# Reshaping a nanobody against a HesB family protein

The target was a HesB family protein from Coxiellaceae, possibly a single domain of it, and the binder was a nanobody (VHH).

Target sequence: MTQAETIIEFTKAAYTHIQSLIKKRTEHSFFRLSIKKTGCSGYMYQPEIVENPKENDVLMKTAIGLSVAIDPKCLHMIKGTVVDYVKKDLGQYQLHFNNPNAIGACGCGESFHLKEE

Starting nanobody: QVQLVESGGGLVQAGGSLRLSCAASRRISDFVYMAWFRQAPGKEREFVAKILLDDDSTTYGDSVKGRFTISRDKGKNTVYLQMDSLKPEDTAVYYCAASGTYRDSNEASAFHYWGQGTQVTVSS

Residues are numbered sequentially along each chain, not by an antibody scheme. The site on the target comprised loop residues T6, E9, F10, T11, A63 and I64, helix residues K12 and Y15, and strand residue V82. The starting nanobody met it mainly through CDR3, with help from CDR1 and CDR2.

All structures and outcomes here were computed, and no binding was measured. Each mutant was built on and compared with the working design, the best one up to that point.

## 1. F31Y

The nanobody's F31, in CDR1, hydrogen-bonded through its backbone to target K12. The F31Y mutant had predicted binding on par with the starting design, which was retained. Tyrosine kept the bond, as one would expect of a contact made by the main chain.

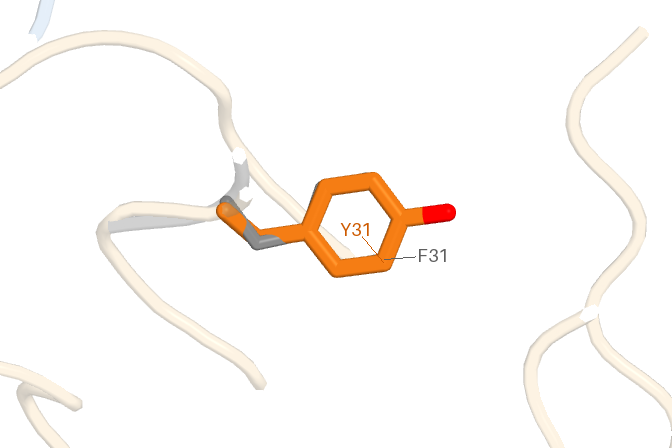
F31Y, with no target residue near enough to draw; close-ups show old side chains in gray, new ones in orange and target residues in blue. Only one of the repeated predictions is pictured each time, with dashes for its possible hydrogen bonds; the text counts only contacts that most of the models share.

## 2. D54G

D54, in CDR2, only grazed target K12 and I64. Predicted engagement of the target waned with D54G, and the substitution was dropped. No reliable pose emerged. Losing a negative charge near K12, or loosening the loop with glycine, might have been responsible.

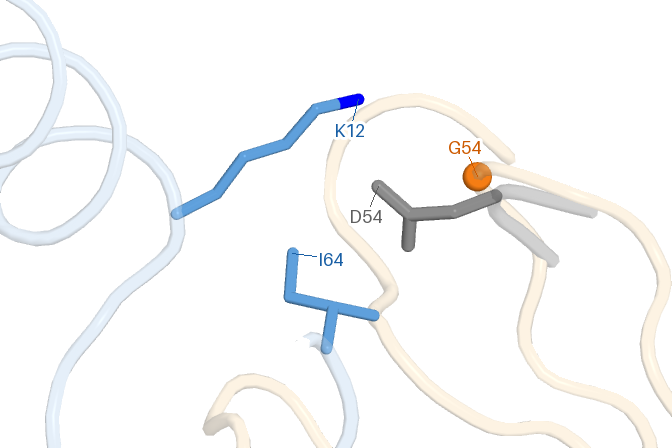
D54G beside target K12 and I64.

## 3. V32S

V32, in CDR1, made only glancing contact with target K12. For V32S, the model reported impaired binding. It could not place the mutant with confidence, and so slight an original contact did little to explain the loss. Valine stayed.

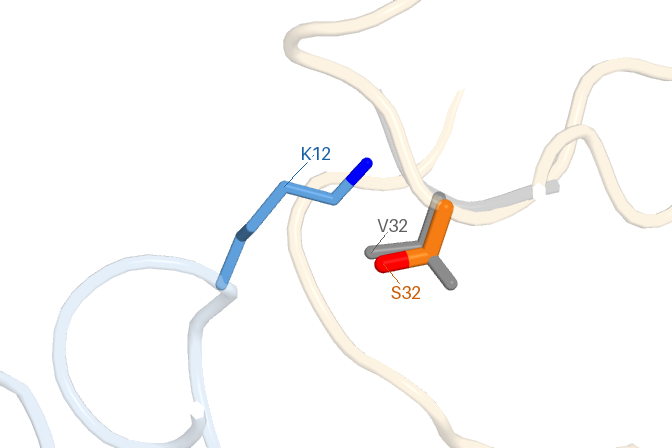
V32S beside target K12.

## 4. G100D

G100, in CDR3, lay at the fringe of target F10, T11 and K12. As I read the prediction, G100D was a loss for binding. The pose became uncertain and the mutant was set aside. A carboxylate may have been costly to accommodate at the base of this loop.

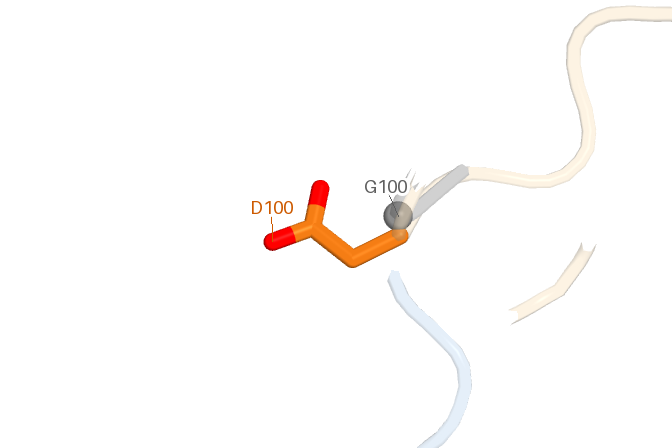
G100D, with no target residue close enough to show.

## 5. L52Y

L52, in CDR2, rested against target I64. The L52Y mutant was predicted to bind more weakly than the working design. It gave no dependable pose, perhaps because a long aromatic side chain with a polar tip fitted poorly where aliphatic side chains had met. Leucine was kept.

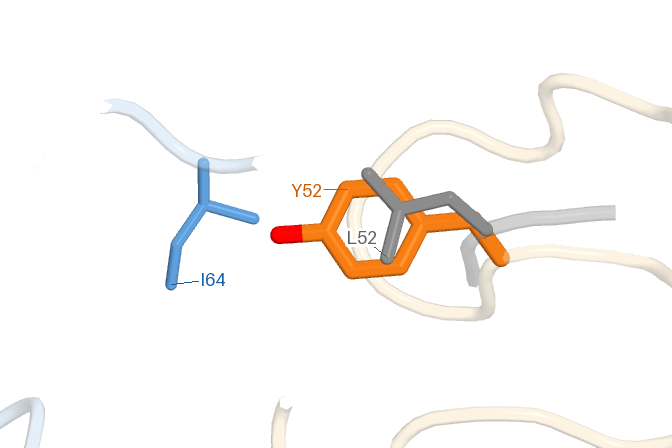
L52Y beside target I64.

## 6. S105L

S105, in CDR3, had no lasting contact with the target. Modelled engagement declined with S105L, so the starting design remained in place. The model found no convincing pose, and the contacts offered no explanation.

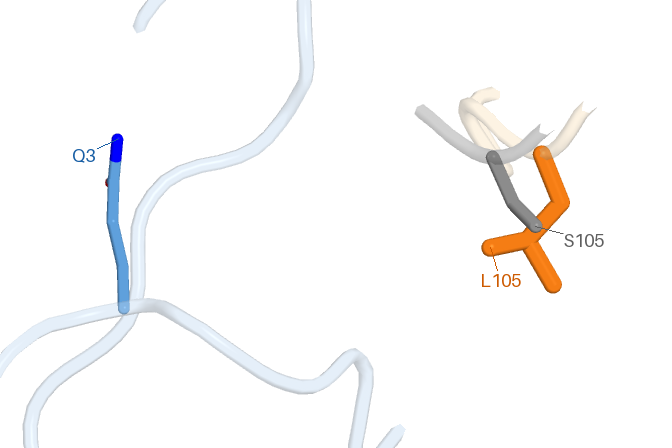
S105L beside target Q3.

## 7. Y102S

Y102, in CDR3, formed a main-chain hydrogen bond with target F10 and leaned on T11, K12, Y15 and I64. The model returned improved binding for Y102S, which became the working design.

Serine kept the main-chain bond, added a hydrogen bond to the F10 backbone, and packed against F10 and I64. Around it, nanobody V32 reached target Y15, L52 reached A63, and D54 formed a salt bridge with K12. In exchange, the nanobody gave up F31's bond to K12, T101's packing on F10 and R103's salt bridge with E9. I suspect that removing the ring let CDR1 and CDR2 settle against the target helix, while the small hydroxyl suited the exposed backbone.

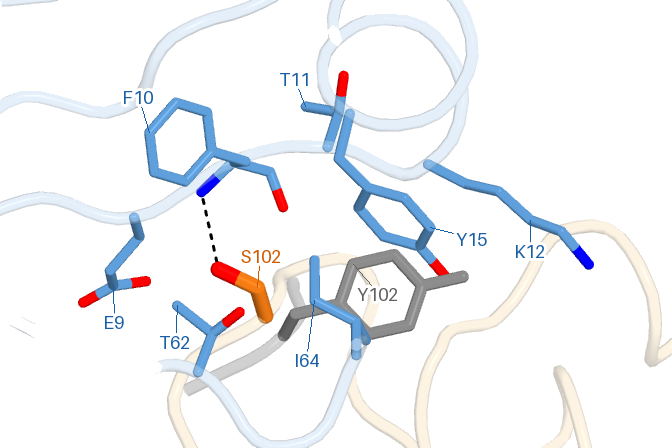
Y102S among target E9, F10, T11, K12, Y15, T62 and I64.

## 8. S102V+S109N

In CDR3, S102 was hydrogen-bonded to target F10 and touched I64, while S109 made no consistent contact. To my eye, the prediction made S102V+S109N a heavy loss for binding, and both substitutions were discarded. No trustworthy pose remained. Valine lacks serine's hydroxyl, which offered a plausible cause, but the two changes were not tested separately.

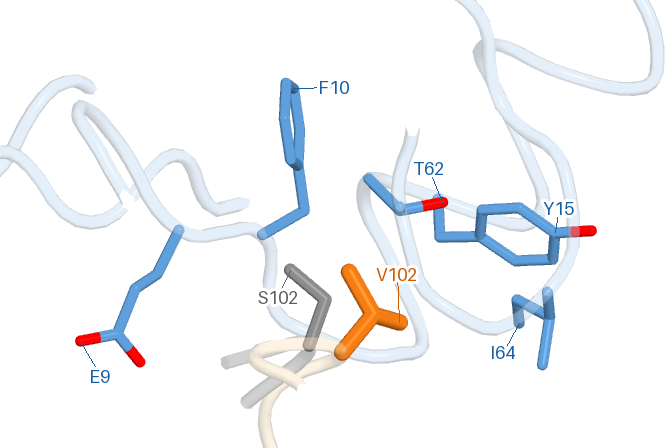
S102V with target E9, F10, Y15, T62 and I64.

## 9. R103Y

R103, in CDR3, lay against target T6 and E9. Predicted binding of the R103Y mutant was far weaker than that of the working design, and its pose was unresolved. Even without a salt bridge, a flexible, positive side chain probably suited the neighborhood of acidic E9 better than a rigid, neutral ring. Arginine stayed.

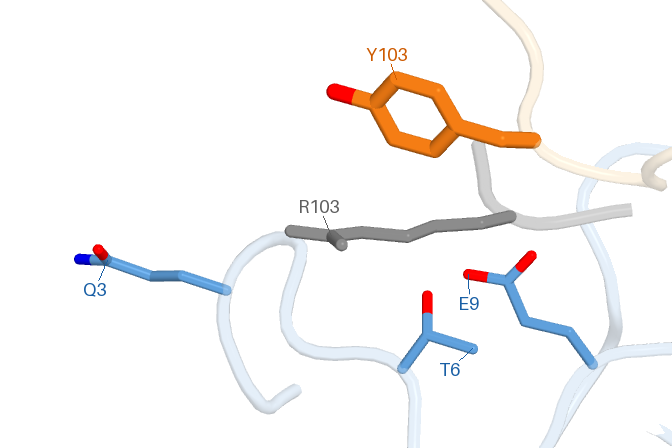
R103Y with target Q3, T6 and E9.

## 10. Y33W+A108P

Y33, in CDR1, just brushed target A63, and A108, in CDR3, had no stable contact. Computed engagement strengthened with Y33W+A108P, and both substitutions were carried forward. W33 now packed on A63, while P108 still made no steady contact. The larger indole may have closed a gap, and proline may have stiffened CDR3, but neither could be credited alone.

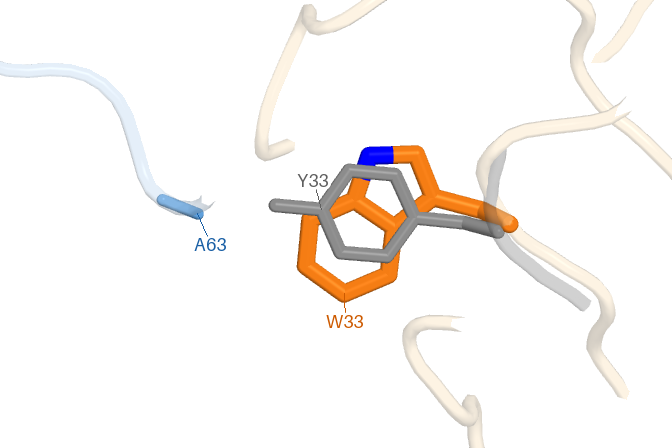
Y33W beside target A63.

## 11. T101R

T101, in CDR3, both hydrogen-bonded to target E9 and packed against it. The model indicated severely impaired binding for T101R, which was rejected. Although arginine could in principle pair with glutamate, no credible pose appeared. The position probably needed threonine's short reach and hydroxyl more than an opposite charge.

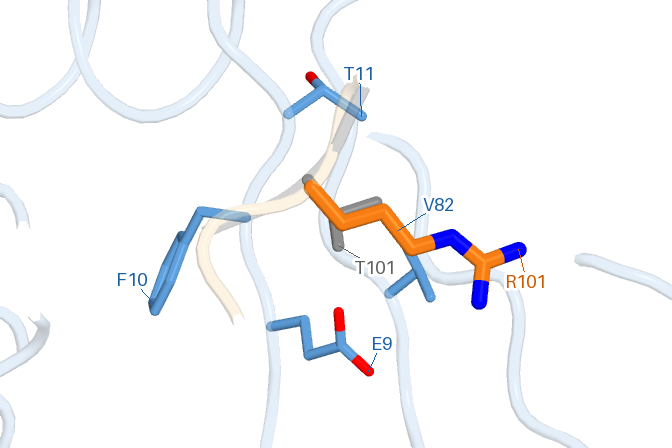
T101R with target E9, F10, T11 and V82.

## 12. S109E

S109, in CDR3, had no persistent contact with the target. I read S109E as making no real difference to predicted binding, and the working design stood. Glutamate likewise found no partner on the target, consistent with a position outside the interface.

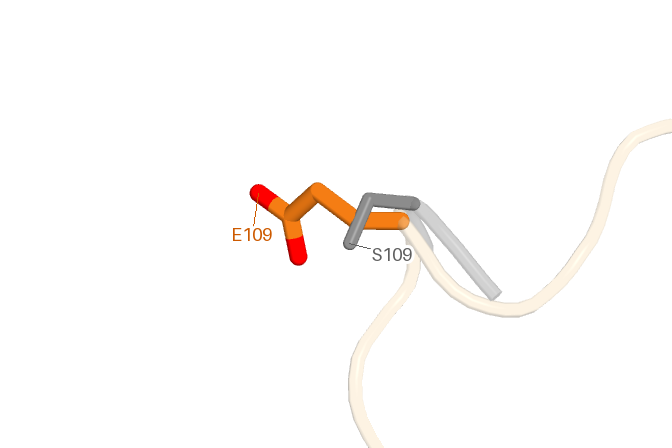
S109E, with no target residue within drawing range.

## 13. G100I

G100 still only skirted target F10, T11 and K12. The G100I mutant was predicted to bind far more strongly than the working design, and it took over that role.

Isoleucine barely touched the same residues, so new contacts did not account for the gain. A branched, hydrophobic side chain may have braced CDR3 in its binding conformation. Aspartate, though also less flexible than glycine, had fared poorly here in the starting design, suggesting that the nature of the side chain mattered too.

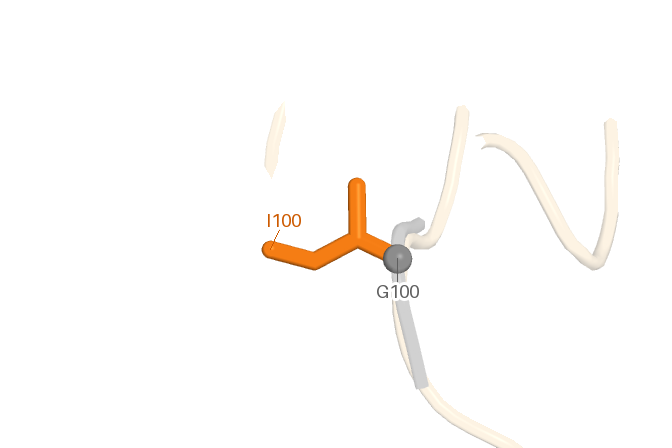
G100I, with no target residue near enough to appear.

## 14. F31Y+D54T

F31 by now only grazed target K12, whereas D54 formed a salt bridge with K12 and both hydrogen-bonded to and packed against Y15. Predicted engagement fell sharply with F31Y+D54T, and neither substitution was kept.

Y31 remained marginal, and T54 lost the aspartate's contacts, merely brushing I64. Nanobody S29 gained a backbone hydrogen bond to target K12 and S102 regained packing on I64, evidently without compensating. Since F31Y alone had been neutral, I suspect D54T, although that earlier comparison used a different background.

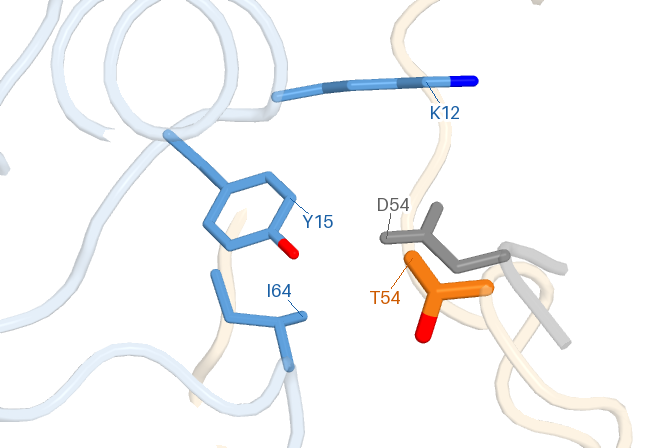
D54T with target K12, Y15 and I64.

## 15. S102Y

S102 held target F10 through hydrogen bonds and packing, and S102Y put back the original tyrosine. The model gave greatly impaired binding for this mutant, so serine stayed.

Tyrosine kept the main-chain bond, lost the additional bond to F10, and spread over target T11, K12, Y15, T62 and I64. The backbones of nanobody S29 and F31 bonded to K12, and T101 again packed on F10. However, V32 left Y15, and D54 lost both its salt bridge to K12 and its hydrogen bond to Y15. This largely mirrored Y102S and supported the idea that the ring kept its neighbors from more useful contacts.

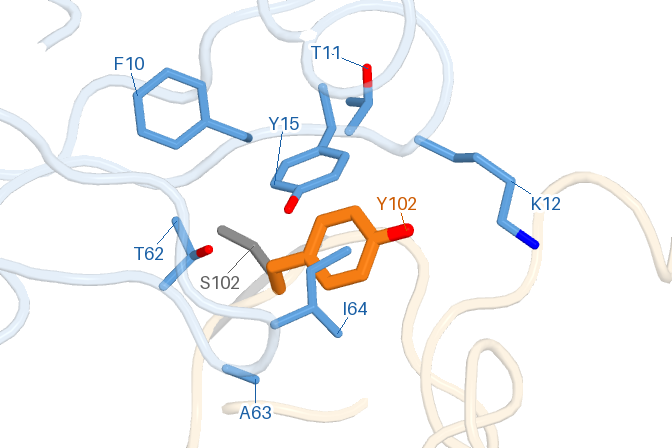
S102Y among target F10, T11, K12, Y15, T62, A63 and I64.

## 16. T101S+S105T

T101 was bonded to and packed against target E9, while S105 had no regular contact. I took the prediction for T101S+S105T as a major loss for binding, and the pair was abandoned. The pose could not be established. Serine retains a hydroxyl, so threonine's methyl group may have mattered for packing or orientation, but S105T could also have contributed.

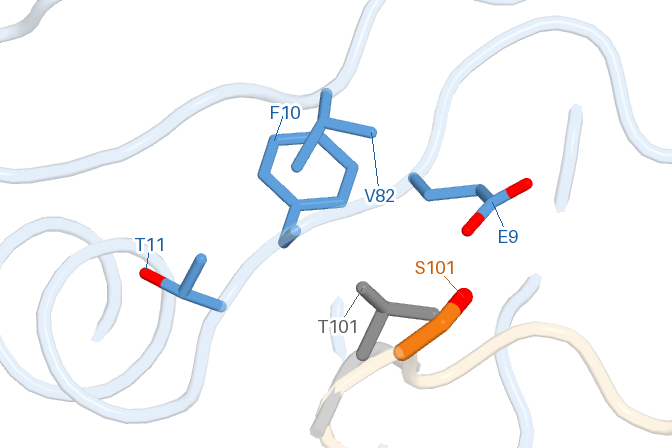
T101S, with the mutant laid onto the earlier design's pose, beside target E9, F10, T11 and V82.

## 17. T101M

T101 still made its hydrogen bond and packing contact with target E9. The T101M mutant had much weaker computed binding than the working design and was not retained. No well-defined pose was found. Methionine is longer than threonine and has no hydroxyl, so it probably could not reproduce the close polar fit.

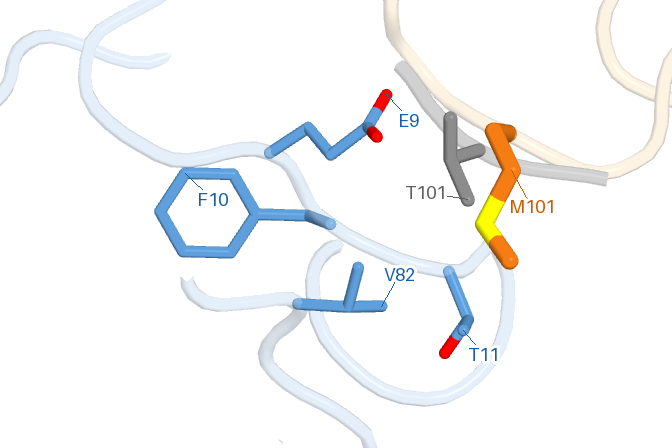
T101M beside target E9, F10, T11 and V82.

## 18. I100L+T101L

I100 lay at the edge of target F10, T11 and K12, and T101 gripped E9. Modelled engagement dropped steeply with I100L+T101L, leaving the working design unchanged.

L100 stayed peripheral. L101 packed on target E9, T11 and V82 but made no hydrogen bond to E9. Broader packing apparently could not replace that bond, though altered branching at position 100 may have shared the blame.

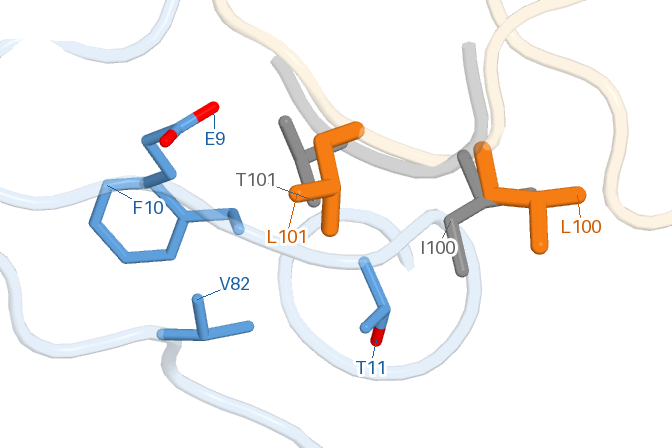
I100L+T101L with target E9, F10, T11 and V82.

## The final design

The best design overall was mutant 13, which carried Y33W+G100I+Y102S+A108P. Its predicted binding was far stronger than that of the starting nanobody, and its interface was modelled with confidence.

Final nanobody: QVQLVESGGGLVQAGGSLRLSCAASRRISDFVWMAWFRQAPGKEREFVAKILLDDDSTTYGDSVKGRFTISRDKGKNTVYLQMDSLKPEDTAVYYCAASITSRDSNEPSAFHYWGQGTQVTVSS

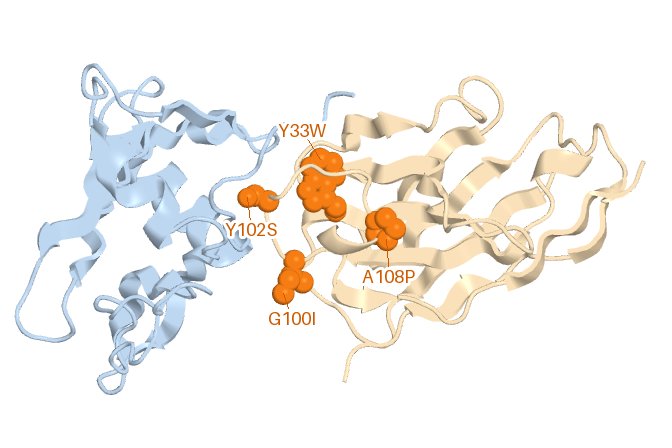
The final complex, with the target in pale blue, the nanobody in pale orange and side chains that differ from the start as orange spheres.

## What this target wants from a binder

The predictions favored small hydroxyl-bearing residues at the center of CDR3: threonine at 101 to bond with target E9, and serine at 102 to bond with the F10 backbone. Beside them, arginine suited position 103, against T6 and E9. Isoleucine was favored at 100, perhaps for shaping the loop.

The target helix was best met by aspartate at nanobody position 54, pairing with K12 and Y15, and by valine at 32, against Y15. The hydrophobic A63 and I64 patch was covered by L52, with W33 and D104 also on A63. W33 was only tested together with P108, and D104 was never varied.

The predictions argued against replacing T101 or D54, against tyrosine at 52, 102 or 103, and against serine at 32, aspartate at 100 or leucine at 105. Above all, they favored preserving the polar contacts to E9, F10, K12 and Y15 over adding bulk that touched more of the target.